User: An exposed strand edge offers backbone hydrogen bonds that water already satisfies, and here it lies among acidic, basic and hydrophobic side chains. How does a binder suit such a mixed surface? The target is the bacterial crossover junction endodeoxyribonuclease RusA.

Target sequence: MTAITLPFPPSNNTYYRRVGAKTLISAKGREYCAAVVKACAEAKVTRQDGRLAVVIEACPPDRRRRDLDNLLKGLLDALTHGGAWEDDSQIDHLTIKRGPIKALGCVEVTISEIDGEAA

Starting minibinder, 67 residues: MEIISRDDGIAVRRQPNGSFLARASDGDGSIIYAAAGRSVAEALARFRRHLRTDEELRRAFERFLAA

Predicted starting complex, target first:
Amino acid sequence: MTAITLPFPPSNNTYYRRVGAKTLISAKGREYCAAVVKACAEAKVTRQDGRLAVVIEACPPDRRRRDLDNLLKGLLDALTHGGAWEDDSQIDHLTIKRGPIKALGCVEVTISEIDGEAA
Amino acid sequence: MEIISRDDGIAVRRQPNGSFLARASDGDGSIIYAAAGRSVAEALARFRRHLRTDEELRRAFERFLAA
């Protein structure tokens, strides 16, 4: 089990930008990704190789209405770059829930390996 | 949000790396349950397996559909 606290992610529309028919990571997306890479390194996150269960609690910085769907693409992409897994298709089960408002905001991410034998 | 497939309250979206996320949310958007896969079919199959094996998830999903 790996648990890590990350900065609150930008929305998908801020994390990515479109260039013609392509979708690319924006400058703000790259900044967030670098922050996640740093947080993963500081927490000594190691790549998990199997099927994964991921639980996310998103604690927004204020009362503005935010759609949880608008956080997932960027957050998962940044975690991939941070070395939490090889490919997000490893995520067999994901839950993201809205948490309490916290100053500056954060997300709490818990990653567990799923055993076929479920010891 | 870009939805590329929809099946019985489960929406599937493509991730930037080409993987797929089958997901459902409650009525007010406070929680999202999801499963990922290398194809739409795999993501849906994983999600449906969890509905069969996770009573808490199944009850939440059934309440969501009934609303």

Model: All structures and binding outcomes here are computed, not measured. The binder lays its fourth strand along that edge, with I32, A34 and A36 pairing backbone to backbone with target I96, L94 and I91. Binder R46, R49 and H50, on the first helix, meet target D92, while binder R13 and R23 form salt bridges with target D69. Each step mutates the working design, the best binder so far.

User: Does A to Q at position 67 make it a weaker binder?

Model: No, predicted binding is about the same. This is the binder's last residue, and neither side chain keeps up any contact with the target. The starting sequence remains the working design.

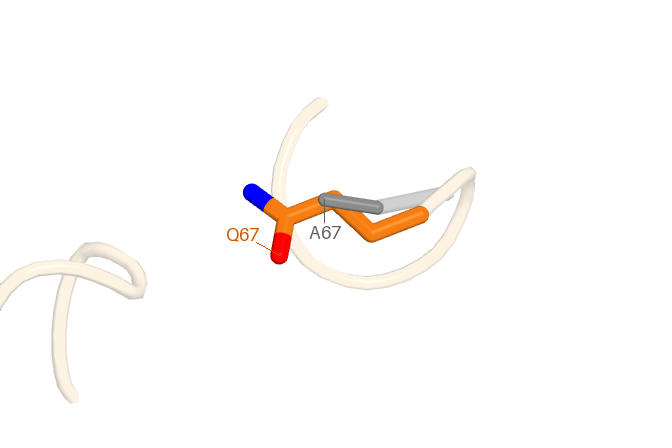
A to Q at position 67, with no target residue near enough to draw; close-ups show old side chains gray, new ones orange and target residues blue. Here and below, any dashes link polar atoms that lie close in one sampled model; the text counts only contacts that most of the models share.

User: Does Y to H at position 33 reduce binding?

Model: Yes, predicted binding falls sharply. Binder Y33, on the pairing strand, rests against target T95, whereas the histidine variant cannot be placed reliably. The larger ring may supply packing that this arrangement needs. Y33 stays.

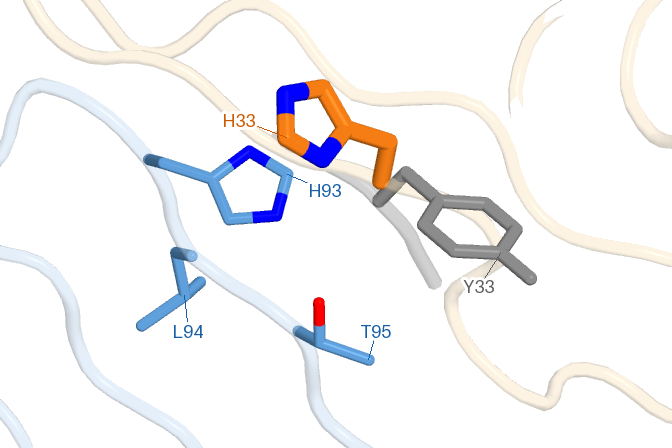
Y to H at position 33, overlaid on the earlier pose beside target H93, L94 and T95.

User: Comment on whether I to Y at position 32 favours or disfavours binding.

Model: It strongly disfavours predicted binding and is dropped. Binder I32 nestles against target L68, D69 and I96. With tyrosine no dependable complex emerges, perhaps because the ring is too bulky to fit while the backbones stay paired.

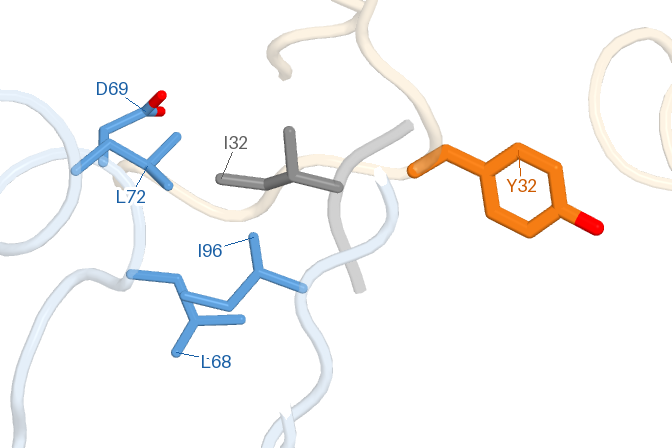
I to Y at position 32, overlaid on the earlier pose among target L68, D69, L72 and I96.

User: Describe how the variant with S to V at position 19 binds compared with the working design.

Model: It is predicted to bind about equally, so S19 stays. On the third strand, valine gives up serine's hydrogen bond to target D88 but touches both D88 and S89. Binder M1 leaves target D69, while binder Q15 and R38 gain hydrogen bonds to target D88 and S89 respectively, possibly offsetting the losses.

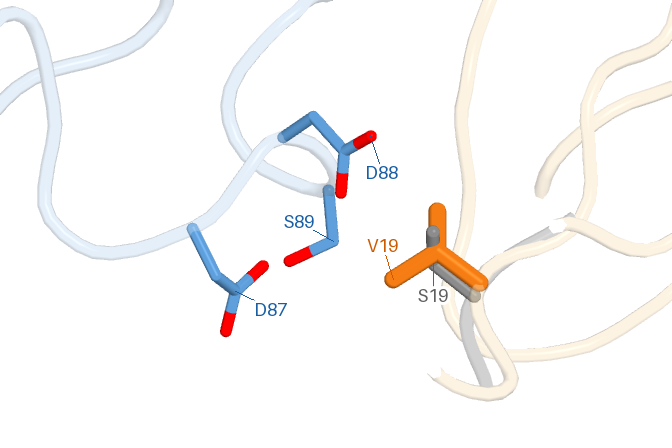
S to V at position 19, beside target D87, D88 and S89.

User: Do G to D at position 27 and H to R at position 50 together weaken the binder?

Model: Yes, it is predicted to be far weaker, with no trustworthy placement, and both are discarded. Binder H50 hydrogen-bonds to target D92 and leans on H93, while binder G27 sits in a loop without a lasting contact. Either losing the histidine's fit or restricting the loop could be responsible.

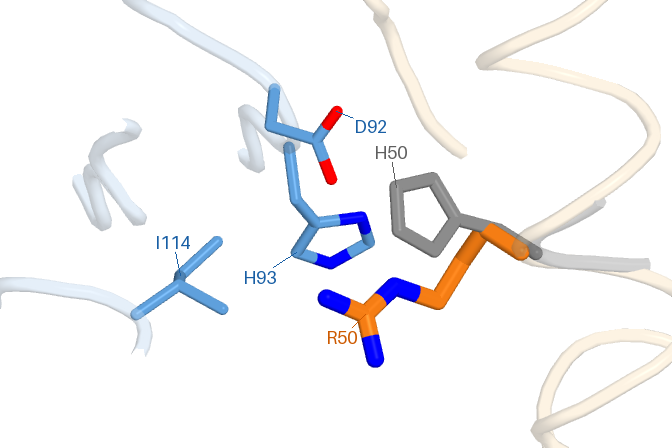
H to R at position 50, overlaid on the earlier pose near target D92, H93 and I114.

User: Does R to M at position 49 reduce binding?

Model: Yes, the predicted loss is large, and the docking becomes uncertain. Binder R49 lies near the like-charged target R51 but forms a salt bridge with target D92. Neutral methionine can neither repel nor bridge, suggesting that the attraction matters more. R49 stays.

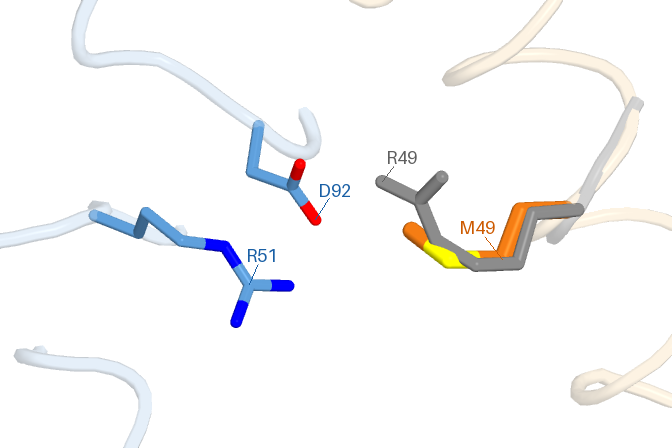
R to M at position 49, overlaid on the earlier pose near target R51 and D92.

User: Do L to S at position 21 and I to Q at position 32 favour or disfavour binding?

Model: They heavily disfavour modelled binding, leaving no convincing complex, and neither is kept. Binder L21, on the third strand, only grazes target L72, while binder I32 meets target L68 and I96. Polar replacements could spoil that hydrophobic patch or the binder's own core; this step cannot separate the two.

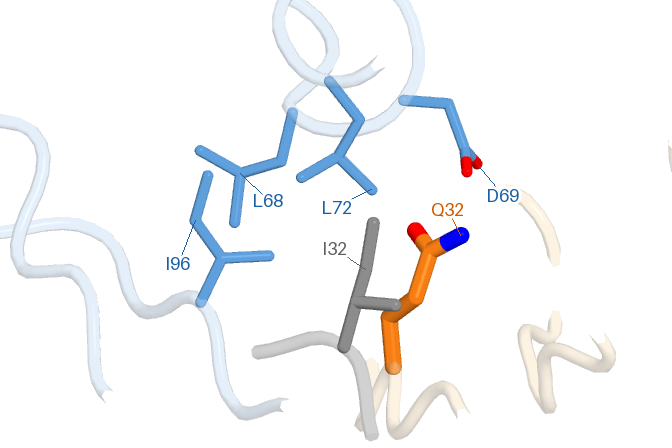
I to Q at position 32, overlaid on the earlier pose among target L68, D69, L72 and I96.

User: How does the variant with L to P at position 21 and S to R at position 30 compare?

Model: It is expected to bind far more weakly, its position unresolved, and is set aside. Binder S30, in a loop, pairs with the backbone of target R98, so arginine could bring like charges together. Proline lacks a backbone NH and may disrupt the third strand. Either could explain the loss.

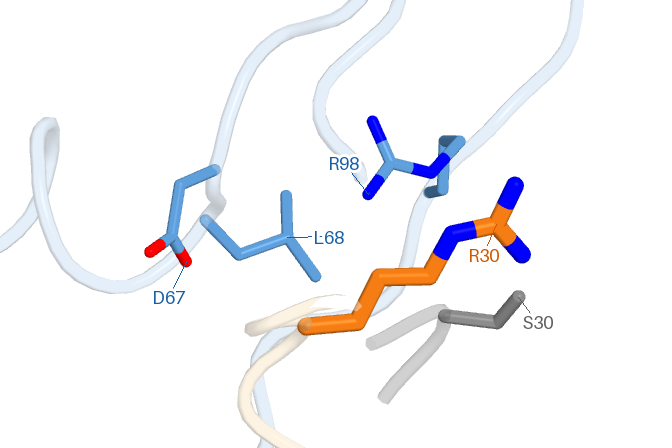
S to R at position 30, overlaid on the earlier pose near target D67, L68 and R98.

User: Does Y to Q at position 33 make a weaker binder?

Model: Yes, a much weaker one by prediction, with no reliable docking. Glutamine can form hydrogen bonds but presumably cannot replace the tyrosine ring against target T95 in this arrangement. The working design is still the starting sequence.

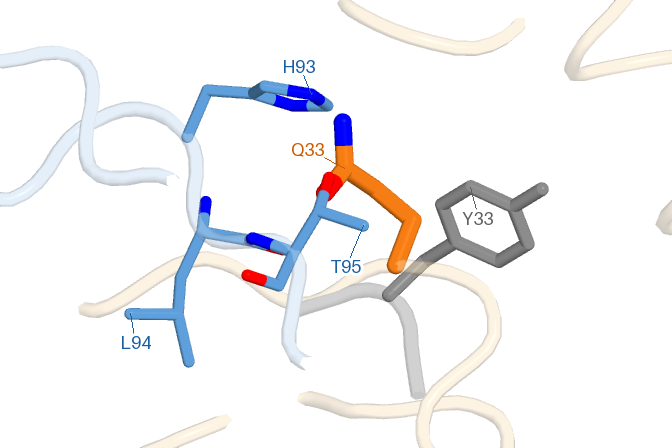
Y to Q at position 33, overlaid on the earlier pose beside target H93, L94 and T95.

User: Do Q to R at position 15 and A to S at position 35 reduce binding?

Model: No, they increase predicted binding, and both enter the working design. The old residues only brush the target. Now R15, on the second strand, forms a salt bridge with target D92 and hydrogen bonds to the backbone of target S89 and I91, despite target R51 nearby. S35, on the pairing strand, hydrogen-bonds to target H93.

The binder also shifts: its A36 pairs with target D92 and its Y33 gains a hydrogen bond to target H93, while its M1, P16 and N17 lose contacts. The new polar network plausibly helps, though neither mutation can be credited alone.

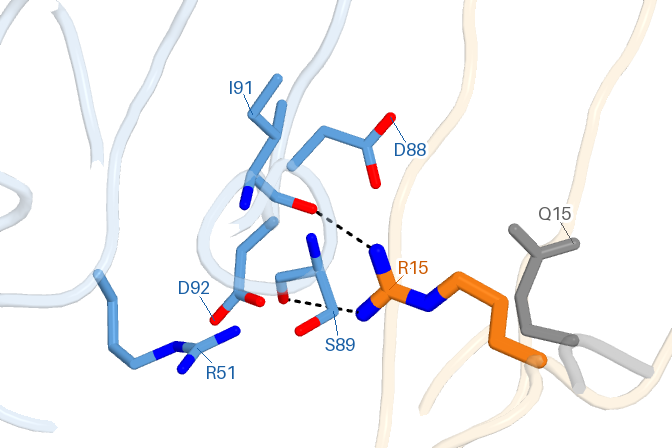
Q to R at position 15, with the old binder overlaid on the new pose, near target R51, S89, I91 and D92.

User: On this background, does Y to H at position 33 favour or disfavour binding?

Model: It favours predicted binding and is carried forward. Tyrosine hydrogen-bonds to target H93 and touches L94 and T95; histidine instead rests on H93 and hydrogen-bonds to T95 and the L94 backbone. The same mutation is very costly in the starting design, so the shifted pose probably brings these partners within the smaller ring's reach.

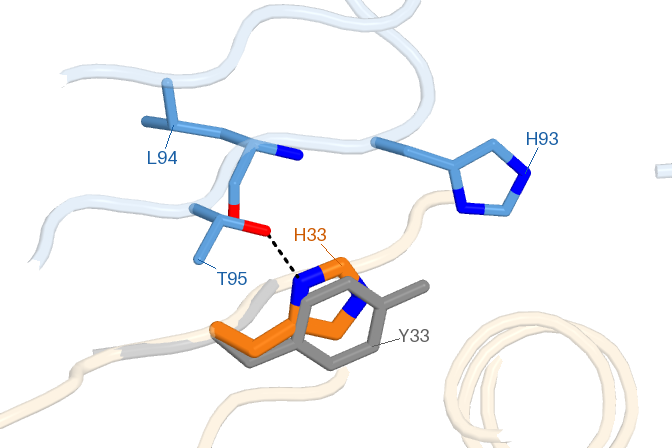
Y to H at position 33, beside target H93, L94 and T95.

User: Describe how I to V at position 32 compares with the working design.

Model: Computed binding is much the same, so I32 stays. Valine loses touch with target D69 but preserves the packing against target L68 and I96 and the backbone pairing. Given the tyrosine and glutamine variants, a compact, branched hydrophobic side chain seems to be what counts.

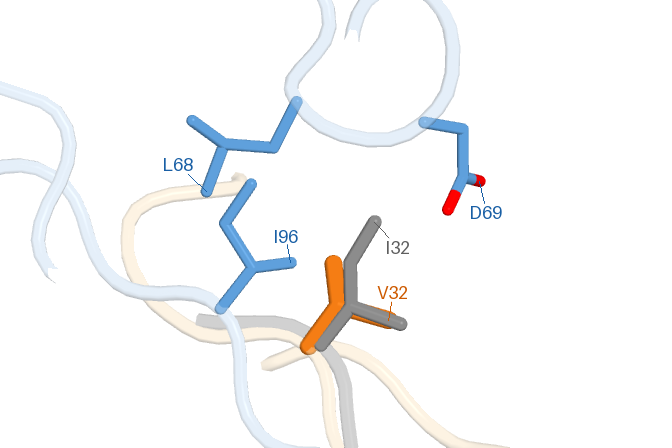
I to V at position 32, among target L68, D69 and I96.

User: Do R to A at position 15 and R to K at position 46 make the binder weaker?

Model: Yes, weaker in the prediction, so both arginines remain. In the current model, binder R15 shows only its closeness to target R51, and alanine makes no stable contact. Binder K46 keeps the salt bridge to target D92 and contact with H93, but no longer packs against D92. A looser hold around that aspartate may be the cause, with either mutation contributing.

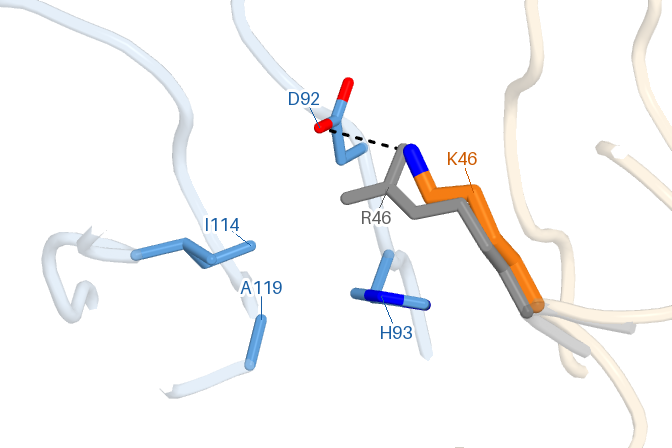
R to K at position 46, near target D92, H93, I114 and A119.

User: Do R to M at position 15 and A to S at position 34 reduce binding?

Model: Yes, predicted binding drops steeply, no credible pose remains, and neither is adopted. Binder A34 pairs with the backbone of target L94, and a hydroxyl may be unwelcome along that seam. Methionine also removes the charge at position 15, so the cause is ambiguous.

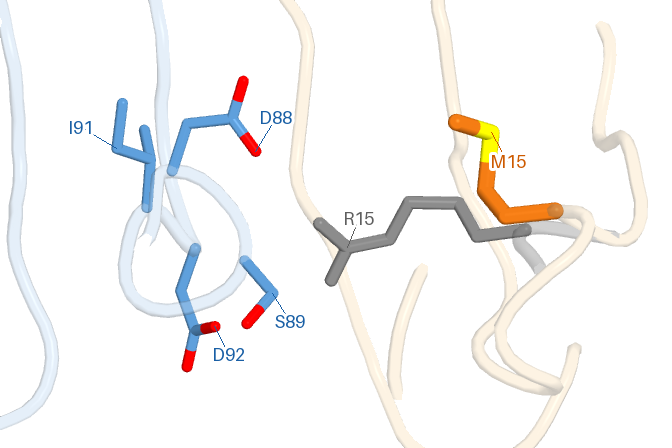
R to M at position 15, overlaid on the earlier pose near target D88, S89, I91 and D92.

User: Comment on whether G to R at position 27 with E to S at position 42 favours or disfavours binding.

Model: The pair favours predicted binding and joins the working design. Neither old residue has a persistent target contact, nor does R27, but S42 on the first helix hydrogen-bonds to the backbone of target A119. Binder R38 and R46 gain contact with target A119 and E117 respectively, and binder R15 regains its bridge to target D92, though binder H50 loses a hydrogen bond to target H93. A more positive binder may suit the target's acidic tail, but neither mutation is tested alone.

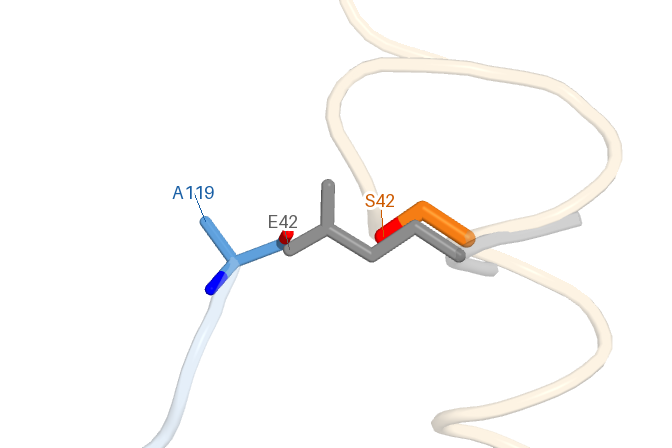
E to S at position 42, beside target A119.

User: How does the variant with E to P at position 62 bind by comparison?

Model: More weakly, as modelled, so E62 stays. Neither residue engages the target, and binder E56 even gains a contact with target K97, so the contacts do not explain it. Proline may destabilize the second helix, where it sits.

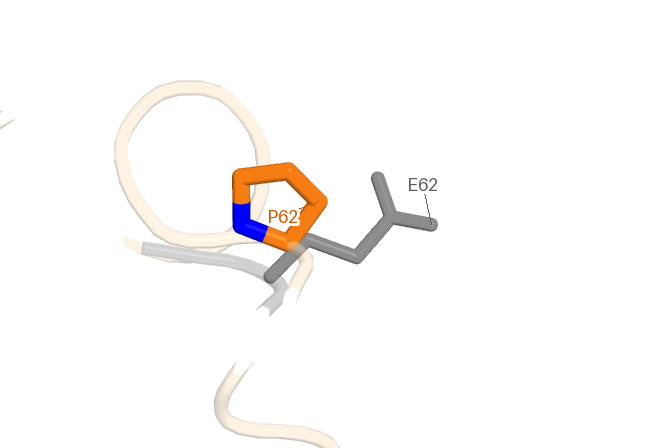
E to P at position 62, with no target residue near enough to draw.

User: Do V to I at position 12 and A to Q at position 67 make a weaker binder?

Model: No, expected binding is essentially unchanged. These positions, on the second strand and at the chain's end, hold no regular contact with the target before or after. Neither mutation is retained.

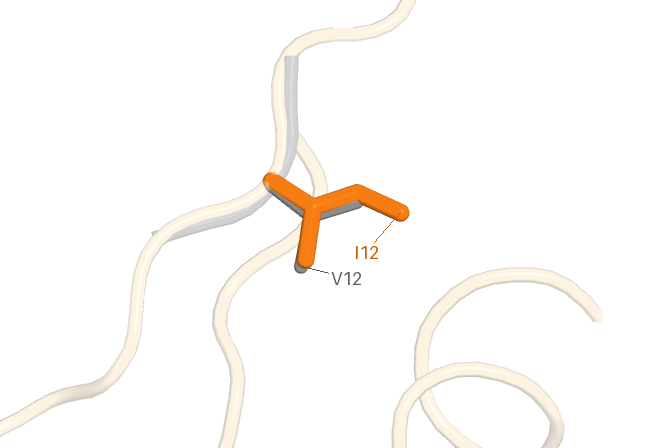
V to I at position 12, with no target residue near enough to draw.

User: Which design is best overall, and what does this target want?

Model: The best carries R15, R27, H33, S35 and S42. It is predicted to bind far better than the start, with a confidently modelled interface.

Its sequence is: MEIISRDDGIAVRRRPNGSFLARASDRDGSIIHASAGRSVASALARFRRHLRTDEELRRAFERFLAA

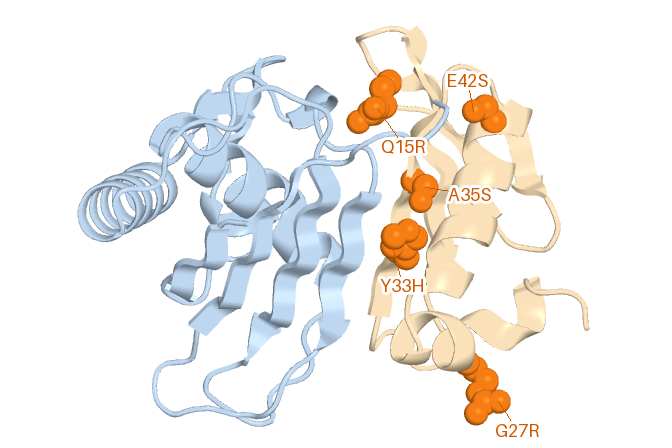
The whole final complex, with the target pale blue, the binder pale orange and side chains that differ from the start as orange spheres.

The predictions favour an intact edge strand, with binder positions 32, 34 and 36 paired to target I96, L94 and D92. Position 32 suits isoleucine or valine against target L68 and I96. Binder H33 and S35 add hydrogen bonds along target H93 to T95, although histidine is favoured only once R15 and S35 are present.

Around that strand, they favour positive side chains facing the target's acids: binder R15 and R46 at D92, binder R23 at D69, and binder R46 and R49 at E117. Binder H50 rests on target H93, and a small, neutral S42 meets the target's tail.

They argue against a bulky ring at position 32, losing the charge at 49 and proline in the second helix. With less certainty, because the mutations come in pairs, they also discourage polar residues at 21, 32 and 34, proline at 21, and replacing R15 or H50.